# Designing a minibinder against an ArnR1-like winged helix protein

The target was an ArnR1-like winged helix-turn-helix domain-containing protein from an unclassified Methanothrix.

Target sequence: MVSNRYTKKIYVHILDACSNGAGKTQIVYECNLNFRAFESHMDNLIRAGLIRVETVDCRSHYFTTDKGREVLSRLNALIEMLSL

Starting binder: RRRRRRRRLSRREILRTIRYYIEKFLRQGKSLDSQFKIAEQKAKFVKKHKDYISEEEAEEVADEVAKQESGKDESVDLLFLVFYLILAVVFDND

Co-folded model of the target and the binder:
Amino acid sequence: MVSNRYTKKIYVHILDACSNGAGKTQIVYECNLNFRAFESHMDNLIRAGLIRVETVDCRSHYFTTDKGREVLSRLNALIEMLSL
Amino acid sequence: RRRRRRRRLSRREILRTIRYYIEKFLRQGKSLDSQFKIAEQKAKFVKKHKDYISEEEAEEVADEVAKQESGKDESVDLLFLVFYLILAVVFDND
């Protein structure tokens, strides 16, 4: 598998995209994901408690939780530390 | 400040230490503060020794632990998310 910096940071991108709520199509488009990658990444984030799902008019909306916002902040700090 | 008595760790010693940090995260990572402190220690260690191991070798260590611990709780899922991110950043910054 080709290692890709964007792919490995995808969780940071998803958490940011969902900060004010985002639908599946919006996330897929903004994060340049395919369907399988979306399902896998969202499952990981939901299981870790960083994203919650709300159904509105038979459509799923994904929201970054309070824990998710704290984790996002700490992940960005960690990335900056490692970039030195 | 004091000179290091030890020289370079072997590849096996590096991988064992990575496993130690993963297991420490699981045992002692009861809050986000403690989890990210352990993550920082691991990240610095991996960055210091990245030239002596491959990204794939480090991922295999994490995969072995994940296989044993998968699905237990949110802390386990967070651990692997953070660990794989560390590897991506460290090895992408070559």

All structures and outcomes here were computed, and none was measured experimentally.

## 1. E40D/L81R/L85F

The starting binder served as the incumbent, the best design so far. Its E40, in helix 2, touched target M81. In helix 4, L81 lay against target Y11, and L85 against K9, L75 and I79.

The mutant was predicted to weaken binding greatly and could not be placed reliably on the target. A charge at 81 or a ring at 85 may have disrupted the packing.

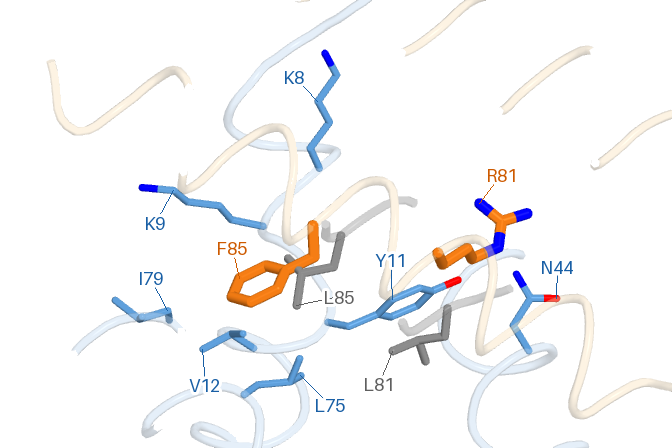
L81R and L85F near target Y11, L75 and I79, with old side chains gray, new ones orange and target residues blue. Dashes in these pictures mark polar contacts in a single prediction; a bond that most other predictions lack is treated as absent in the text.

## 2. A43F/L78V/D92W

Binder A43 met target L82, L78 met V71, and the loop residue D92 met R5.

Predicted binding weakened sharply, and no dependable complex emerged. Phenylalanine may have crowded a space suited to alanine, though the other swaps could equally have been responsible.

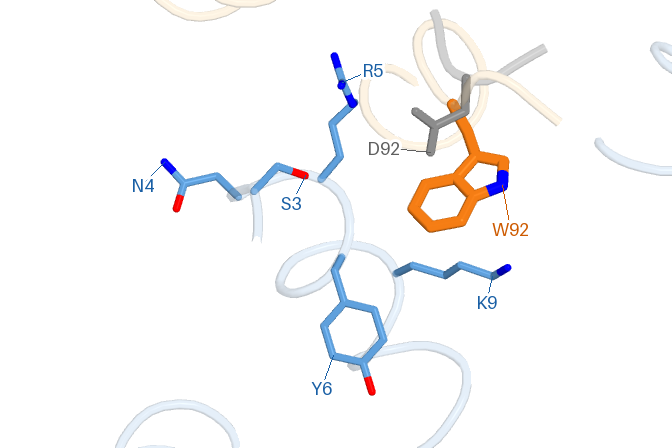
D92W near target R5, Y6 and K9.

## 3. L32K/L85Q/V89I

Binder L32, in helix 2, rested among target K67, E70, V71 and R74. L85 touched target K9, L75 and I79, and V89 touched L82.

These swaps were also predicted to weaken binding severely, leaving its geometry uncertain. Lysine near the target's K67 and R74 could have been repelled, and glutamine may have suited the hydrophobic patch poorly.

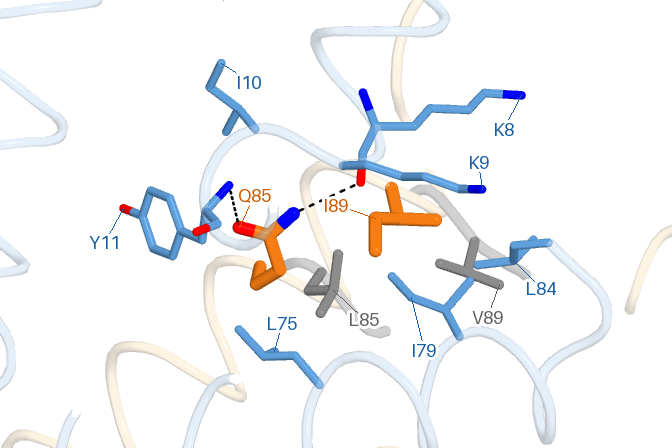
L85Q and V89I near target K9, L75 and I79.

## 4. L81I

The binder's L81 leaned on the ring of target Y11.

This swap was predicted to strengthen binding, and the mutant became the incumbent. Isoleucine kept Y11 and also reached target L45. It has leucine's volume but branches closer to the backbone, so the gain probably came from shape.

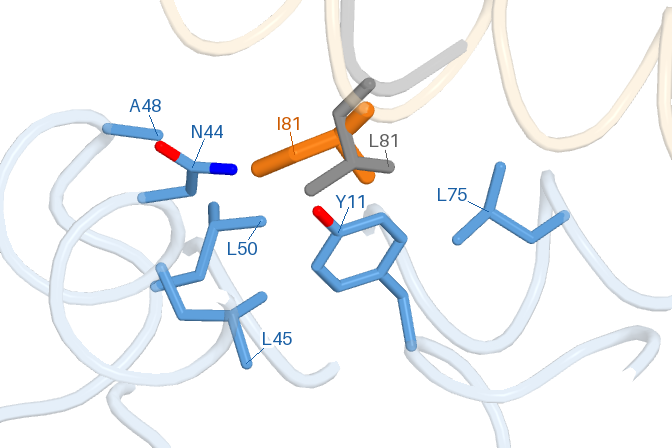
L81I among target Y11, L45 and L50.

## 5. D77N/A88S

In helix 4, binder D77 touched target A48 and formed a salt bridge with R47. A88 sat against target K8.

Together the swaps were predicted to strengthen binding, and both were carried forward. N77 gave up the salt bridge, stayed against R47 and A48, and hydrogen-bonded to target N44. S88 kept K8 and added a hydrogen bond to the backbone of target K9. Small polar groups plausibly suited these spots, but neither swap could be credited alone.

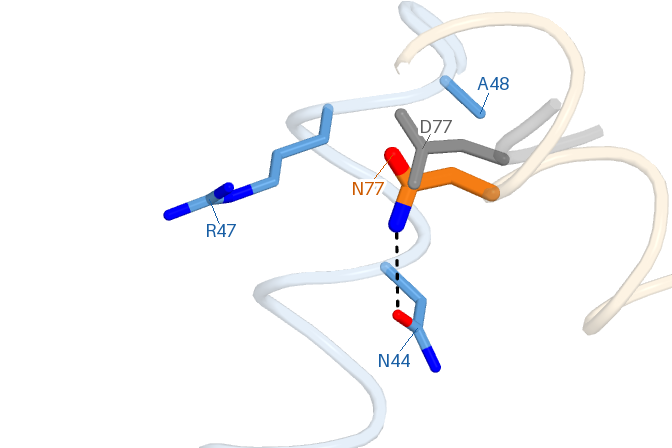
D77N beside target N44, R47 and A48.

## 6. D33Y/K44H/I81T

Binder D33 formed a salt bridge with target R74, and K44 lay along M81. I81 now contacted target Y11, N44 and L45.

The prediction was for much weaker binding, with no trustworthy arrangement of the chains. Removing a charge pair while making position 81 smaller and more polar may have undermined both binding helices. The incumbent stayed.

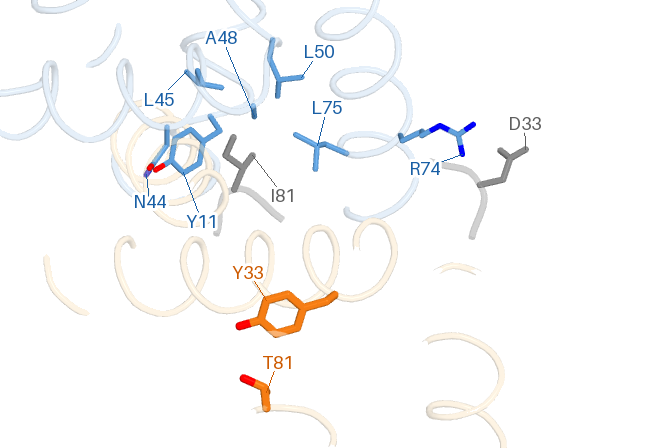
D33Y and I81T, overlaid on the earlier design's pose, near target R74, Y11 and L45.

## 7. E74A

Binder E74, in helix 4, touched target A48 and paired with K67.

Predicted binding was essentially unchanged, and the swap was not kept. Alanine retained A48, while binder K47 gained a hydrogen bond to the backbone of target L84. The lost salt bridge apparently mattered little, as is common where water competes for the charges.

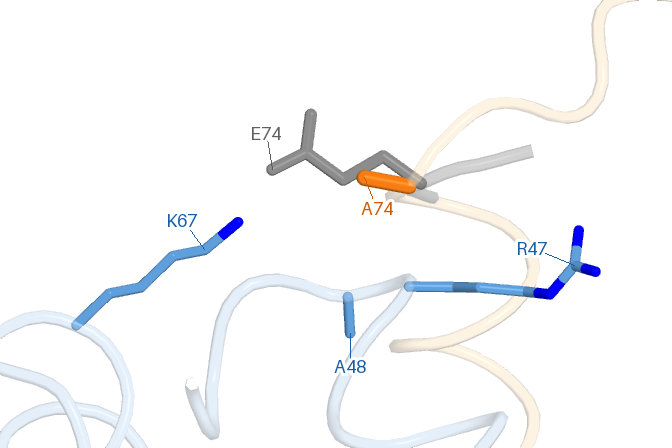
E74A near target R47, A48 and K67.

## 8. R6H/N77E/S88A

Binder R6, in a loop, had no lasting target contact. N77 hydrogen-bonded to target N44, and S88 to the backbone of K9.

This mutant was predicted to weaken binding and was dropped. Both hydrogen bonds disappeared, and binder I81 lost target N44 and L45. New salt bridges, from E77 to target R47 and from binder E55 and E59 to K8, seemingly could not compensate. H6 remained unengaged.

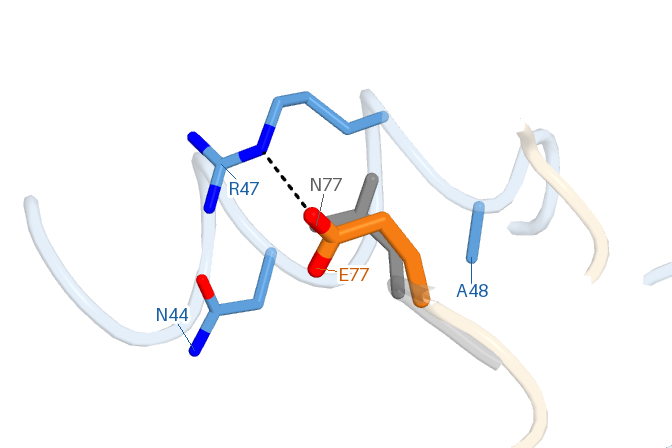
N77E beside target N44, R47 and A48.

## 9. Y84M/L85F

In helix 4, binder Y84 lay against target I10, Y11 and H41, and L85 against K9, L75 and I79.

The pair weakened predicted binding, so the incumbent stood. M84 merely grazed target K8. F85 exchanged K9 for V12, and binder N77 lost its hydrogen bond despite new packing elsewhere. Either the missing tyrosine ring or the added bulk at 85 could explain the decline.

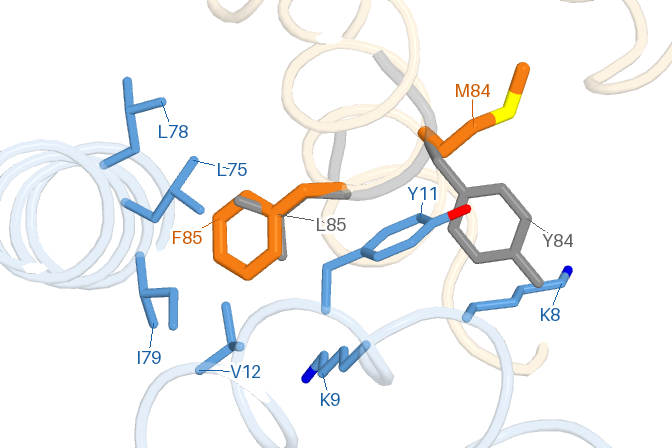
Y84M and L85F near target K8, Y11, V12, L75 and I79.

## 10. F36K/I81T/V82I

Binder F36, in helix 2, covered target V71, R74 and L75. I81 met target Y11, N44 and L45, while V82 only brushed L75 and L78.

A large weakening of binding was predicted, and the mutant found no convincing position. Lysine would bring positive charge to a hydrophobic surface beside R74, a plausible cause, though threonine at 81 was also suspect.

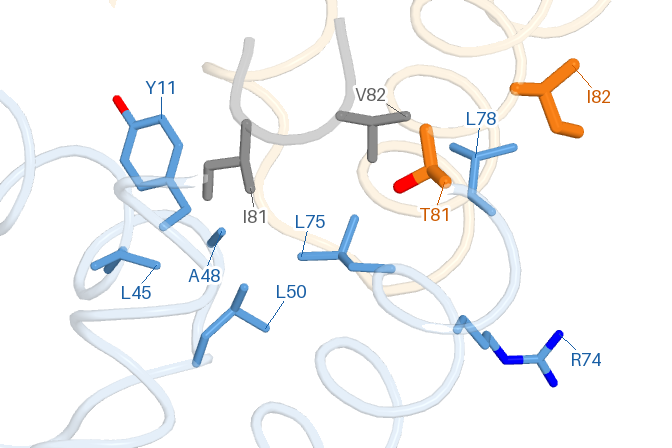
I81T and V82I, overlaid on the earlier design's pose, near target Y11, L45, L75 and L78.

## 11. F80Y

Binder F80, in helix 4, made no consistent contact with the target.

The swap left predicted binding about level and was set aside. Tyrosine only skimmed target Y11 and N44, probably too lightly to matter.

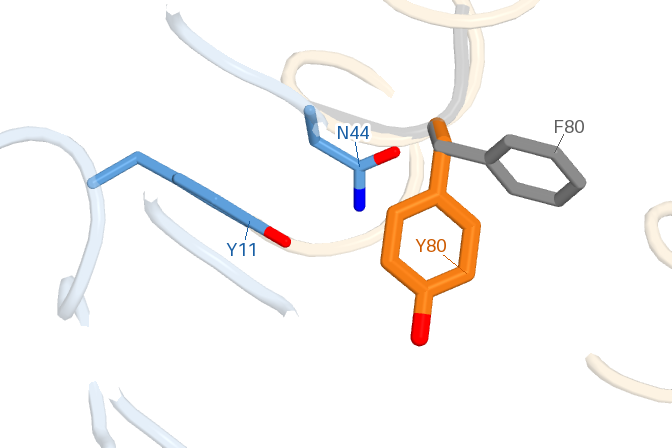
F80Y near target Y11 and N44.

## 12. L85W

Binder L85 still sat against target K9, L75 and I79.

Tryptophan was predicted to weaken binding greatly and was rejected. It kept those neighbors and added target V12, and some other binder residues gained contacts too. However, binder N77 lost its hydrogen bond, I81 lost target N44, and V90 lost L82. The large ring probably disturbed the seating of helix 4, so touching more residues did not mean fitting better.

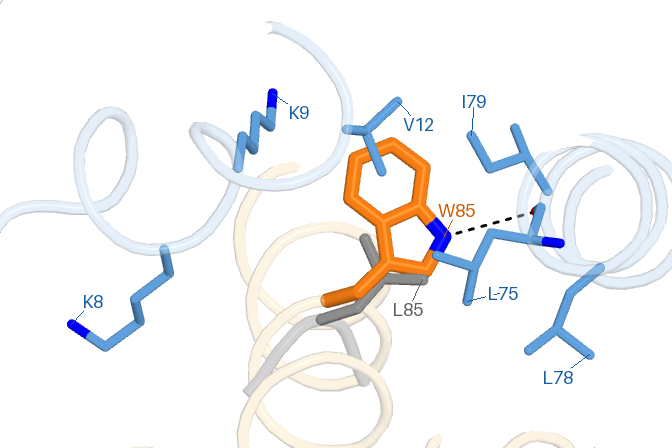
L85W among target K9, V12, L75 and I79.

## 13. A58V/E74A/L85T

Binder A58, in helix 3, had no regular target partner. E74 touched target A48 and paired with K67, and L85 touched K9, L75 and I79.

The combination was predicted to strengthen binding and became the incumbent. V58 stayed clear of the target, and A74 kept A48. T85 retained L75 and I79, while binder V82 settled against target L75 and V89 against I79. Since E74A alone had been neutral, a smaller residue at 85 letting the helix sit closer was a reasonable explanation, although L85T was never tested alone.

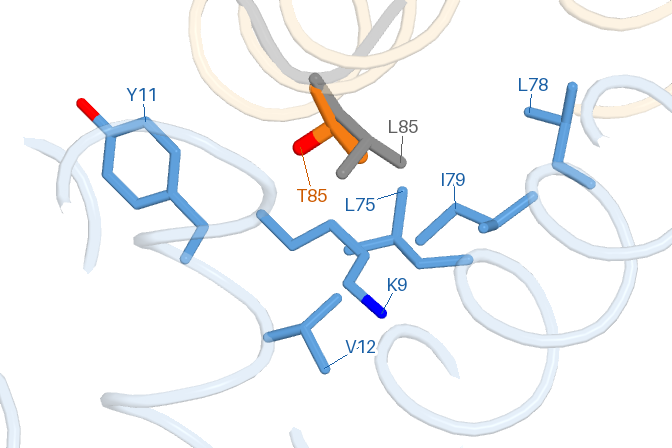
L85T near target K9, L75 and I79.

## 14. I81L

In this incumbent, binder I81 contacted target Y11, N44, L45 and L50.

Restoring leucine was predicted to weaken binding, so isoleucine stayed. Leucine kept Y11, L45 and L50 but lost N44. Isoleucine had now been favored in two backgrounds, supporting the inference that this pocket was sensitive to shape.

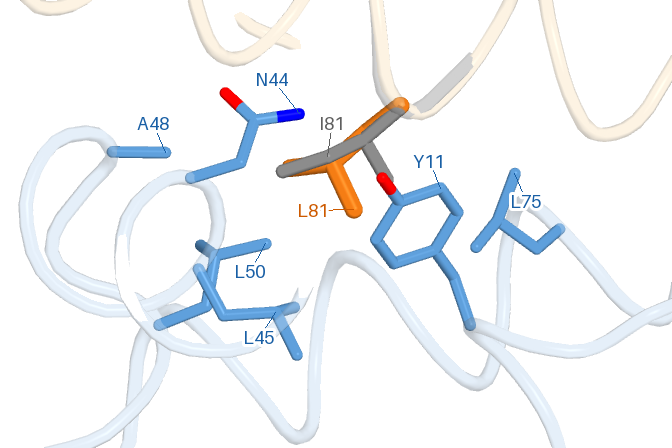
I81L among target Y11, N44, L45 and L50.

## 15. V90L

Binder V90, late in helix 4, touched target L82.

No clear change in binding was predicted, and valine remained. Leucine also reached L82, but binder V89 lost that contact and A74 lost target A48. The position seemed to accept either aliphatic side chain.

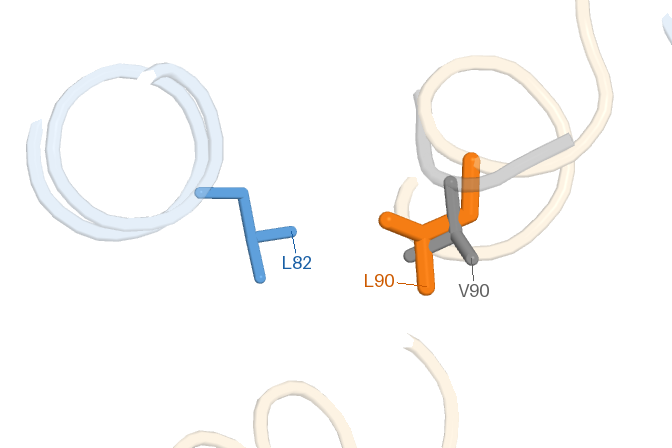
V90L beside target L82.

## 16. N77Y

Binder N77 lay against target N44, R47 and A48 and hydrogen-bonded to N44.

Predicted binding held roughly steady, and the incumbent stayed. Tyrosine kept the same neighbors without the hydrogen bond. That bond was therefore probably dispensable, or the ring's broader surface made up for it.

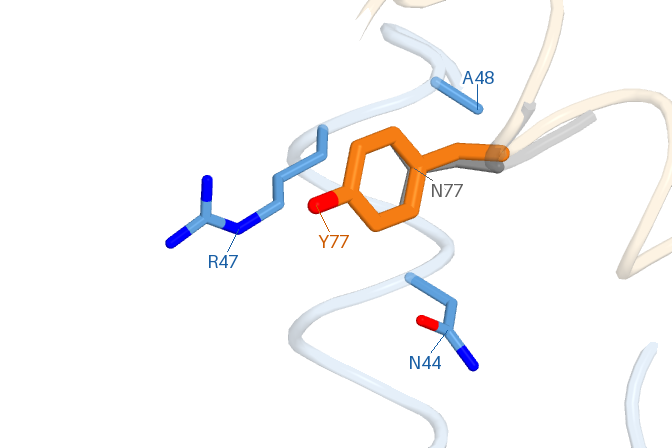
N77Y beside target N44, R47 and A48.

## 17. L32A/L78N

Binder L32 touched target K67, E70, V71 and R74, and L78 approached the same V71 from helix 4.

These swaps were predicted to weaken binding drastically, and the complex could not be modelled with confidence. Shortening one leucine and making the other polar probably removed hydrophobic cover from V71, though their separate effects were unknown.

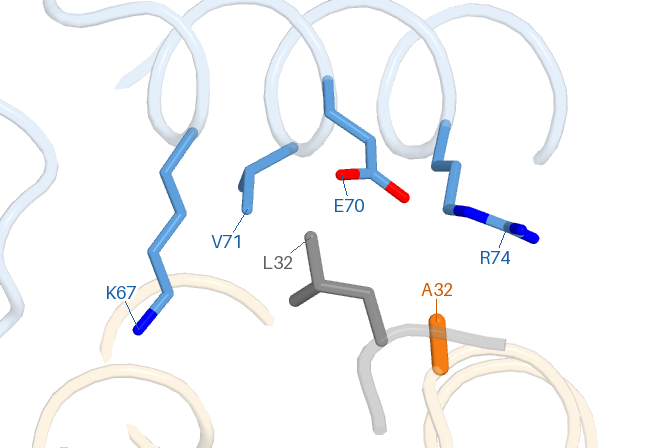
L32A near target K67, E70, V71 and R74.

## 18. Y52A/D94Q

Neither binder Y52, in helix 2, nor the terminal D94 engaged the target consistently.

The swaps made little difference to predicted binding and were not kept. Neither new residue engaged the target, which likely explained the indifference.

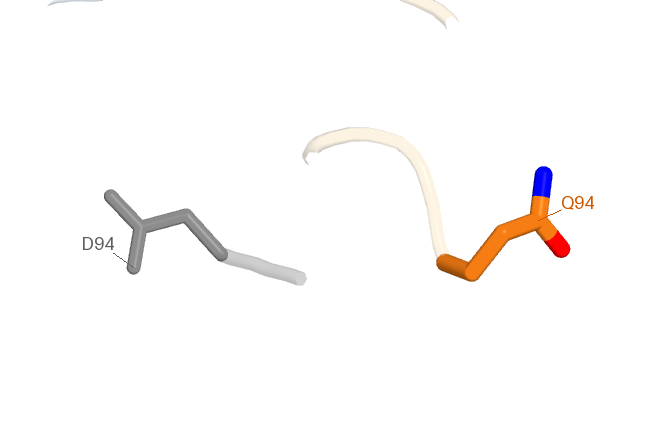
D94Q, with the old binder overlaid on the new pose and no target residue close enough to draw.

## The best design

Mutant 13 was the overall best, differing from the start by A58V/E74A/D77N/L81I/L85T/A88S. It was predicted to bind far more strongly, with a confidently modelled interface.

Final binder: RRRRRRRRLSRREILRTIRYYIEKFLRQGKSLDSQFKIAEQKAKFVKKHKDYISEEEVEEVADEVAKQESGKDASVNLLFIVFYTILSVVFDND

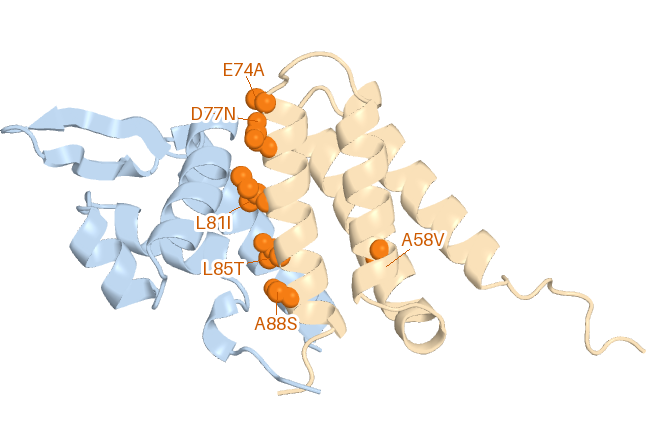
The final complex, with the target pale blue, the binder pale orange and side chains that differ from the start shown as orange spheres.

## What this target wants from a binder

The predictions favored a largely hydrophobic face built from helices 2 and 4. Binder L32, F36 and L78 covered target V71, I86 met target L78, and A43, V89 and V90 surrounded target L82. Binder Y84 lay against target I10 and Y11, and D33 paired with R74. These are reasonable to preserve, although most were changed only in combination, if at all.

The clearest preference was for isoleucine over leucine at binder 81, facing target Y11, L45 and L50. At binder 85, against target L75 and I79, the best design carried a compact threonine. Its S88 offered a hydroxyl to the backbone of target K9, while position 77 accepted asparagine or tyrosine beside target N44.

The predictions argued most directly against tryptophan at binder 85. Phenylalanine there, and charged or polar replacements at 32, 36, 78 and 81, appeared only in combinations with weaker predicted binding. Salt bridges from binder 74 and 77 were expendable. Overall, the predictions favored a close fit along helix 4 over added bulk or extra charge pairs.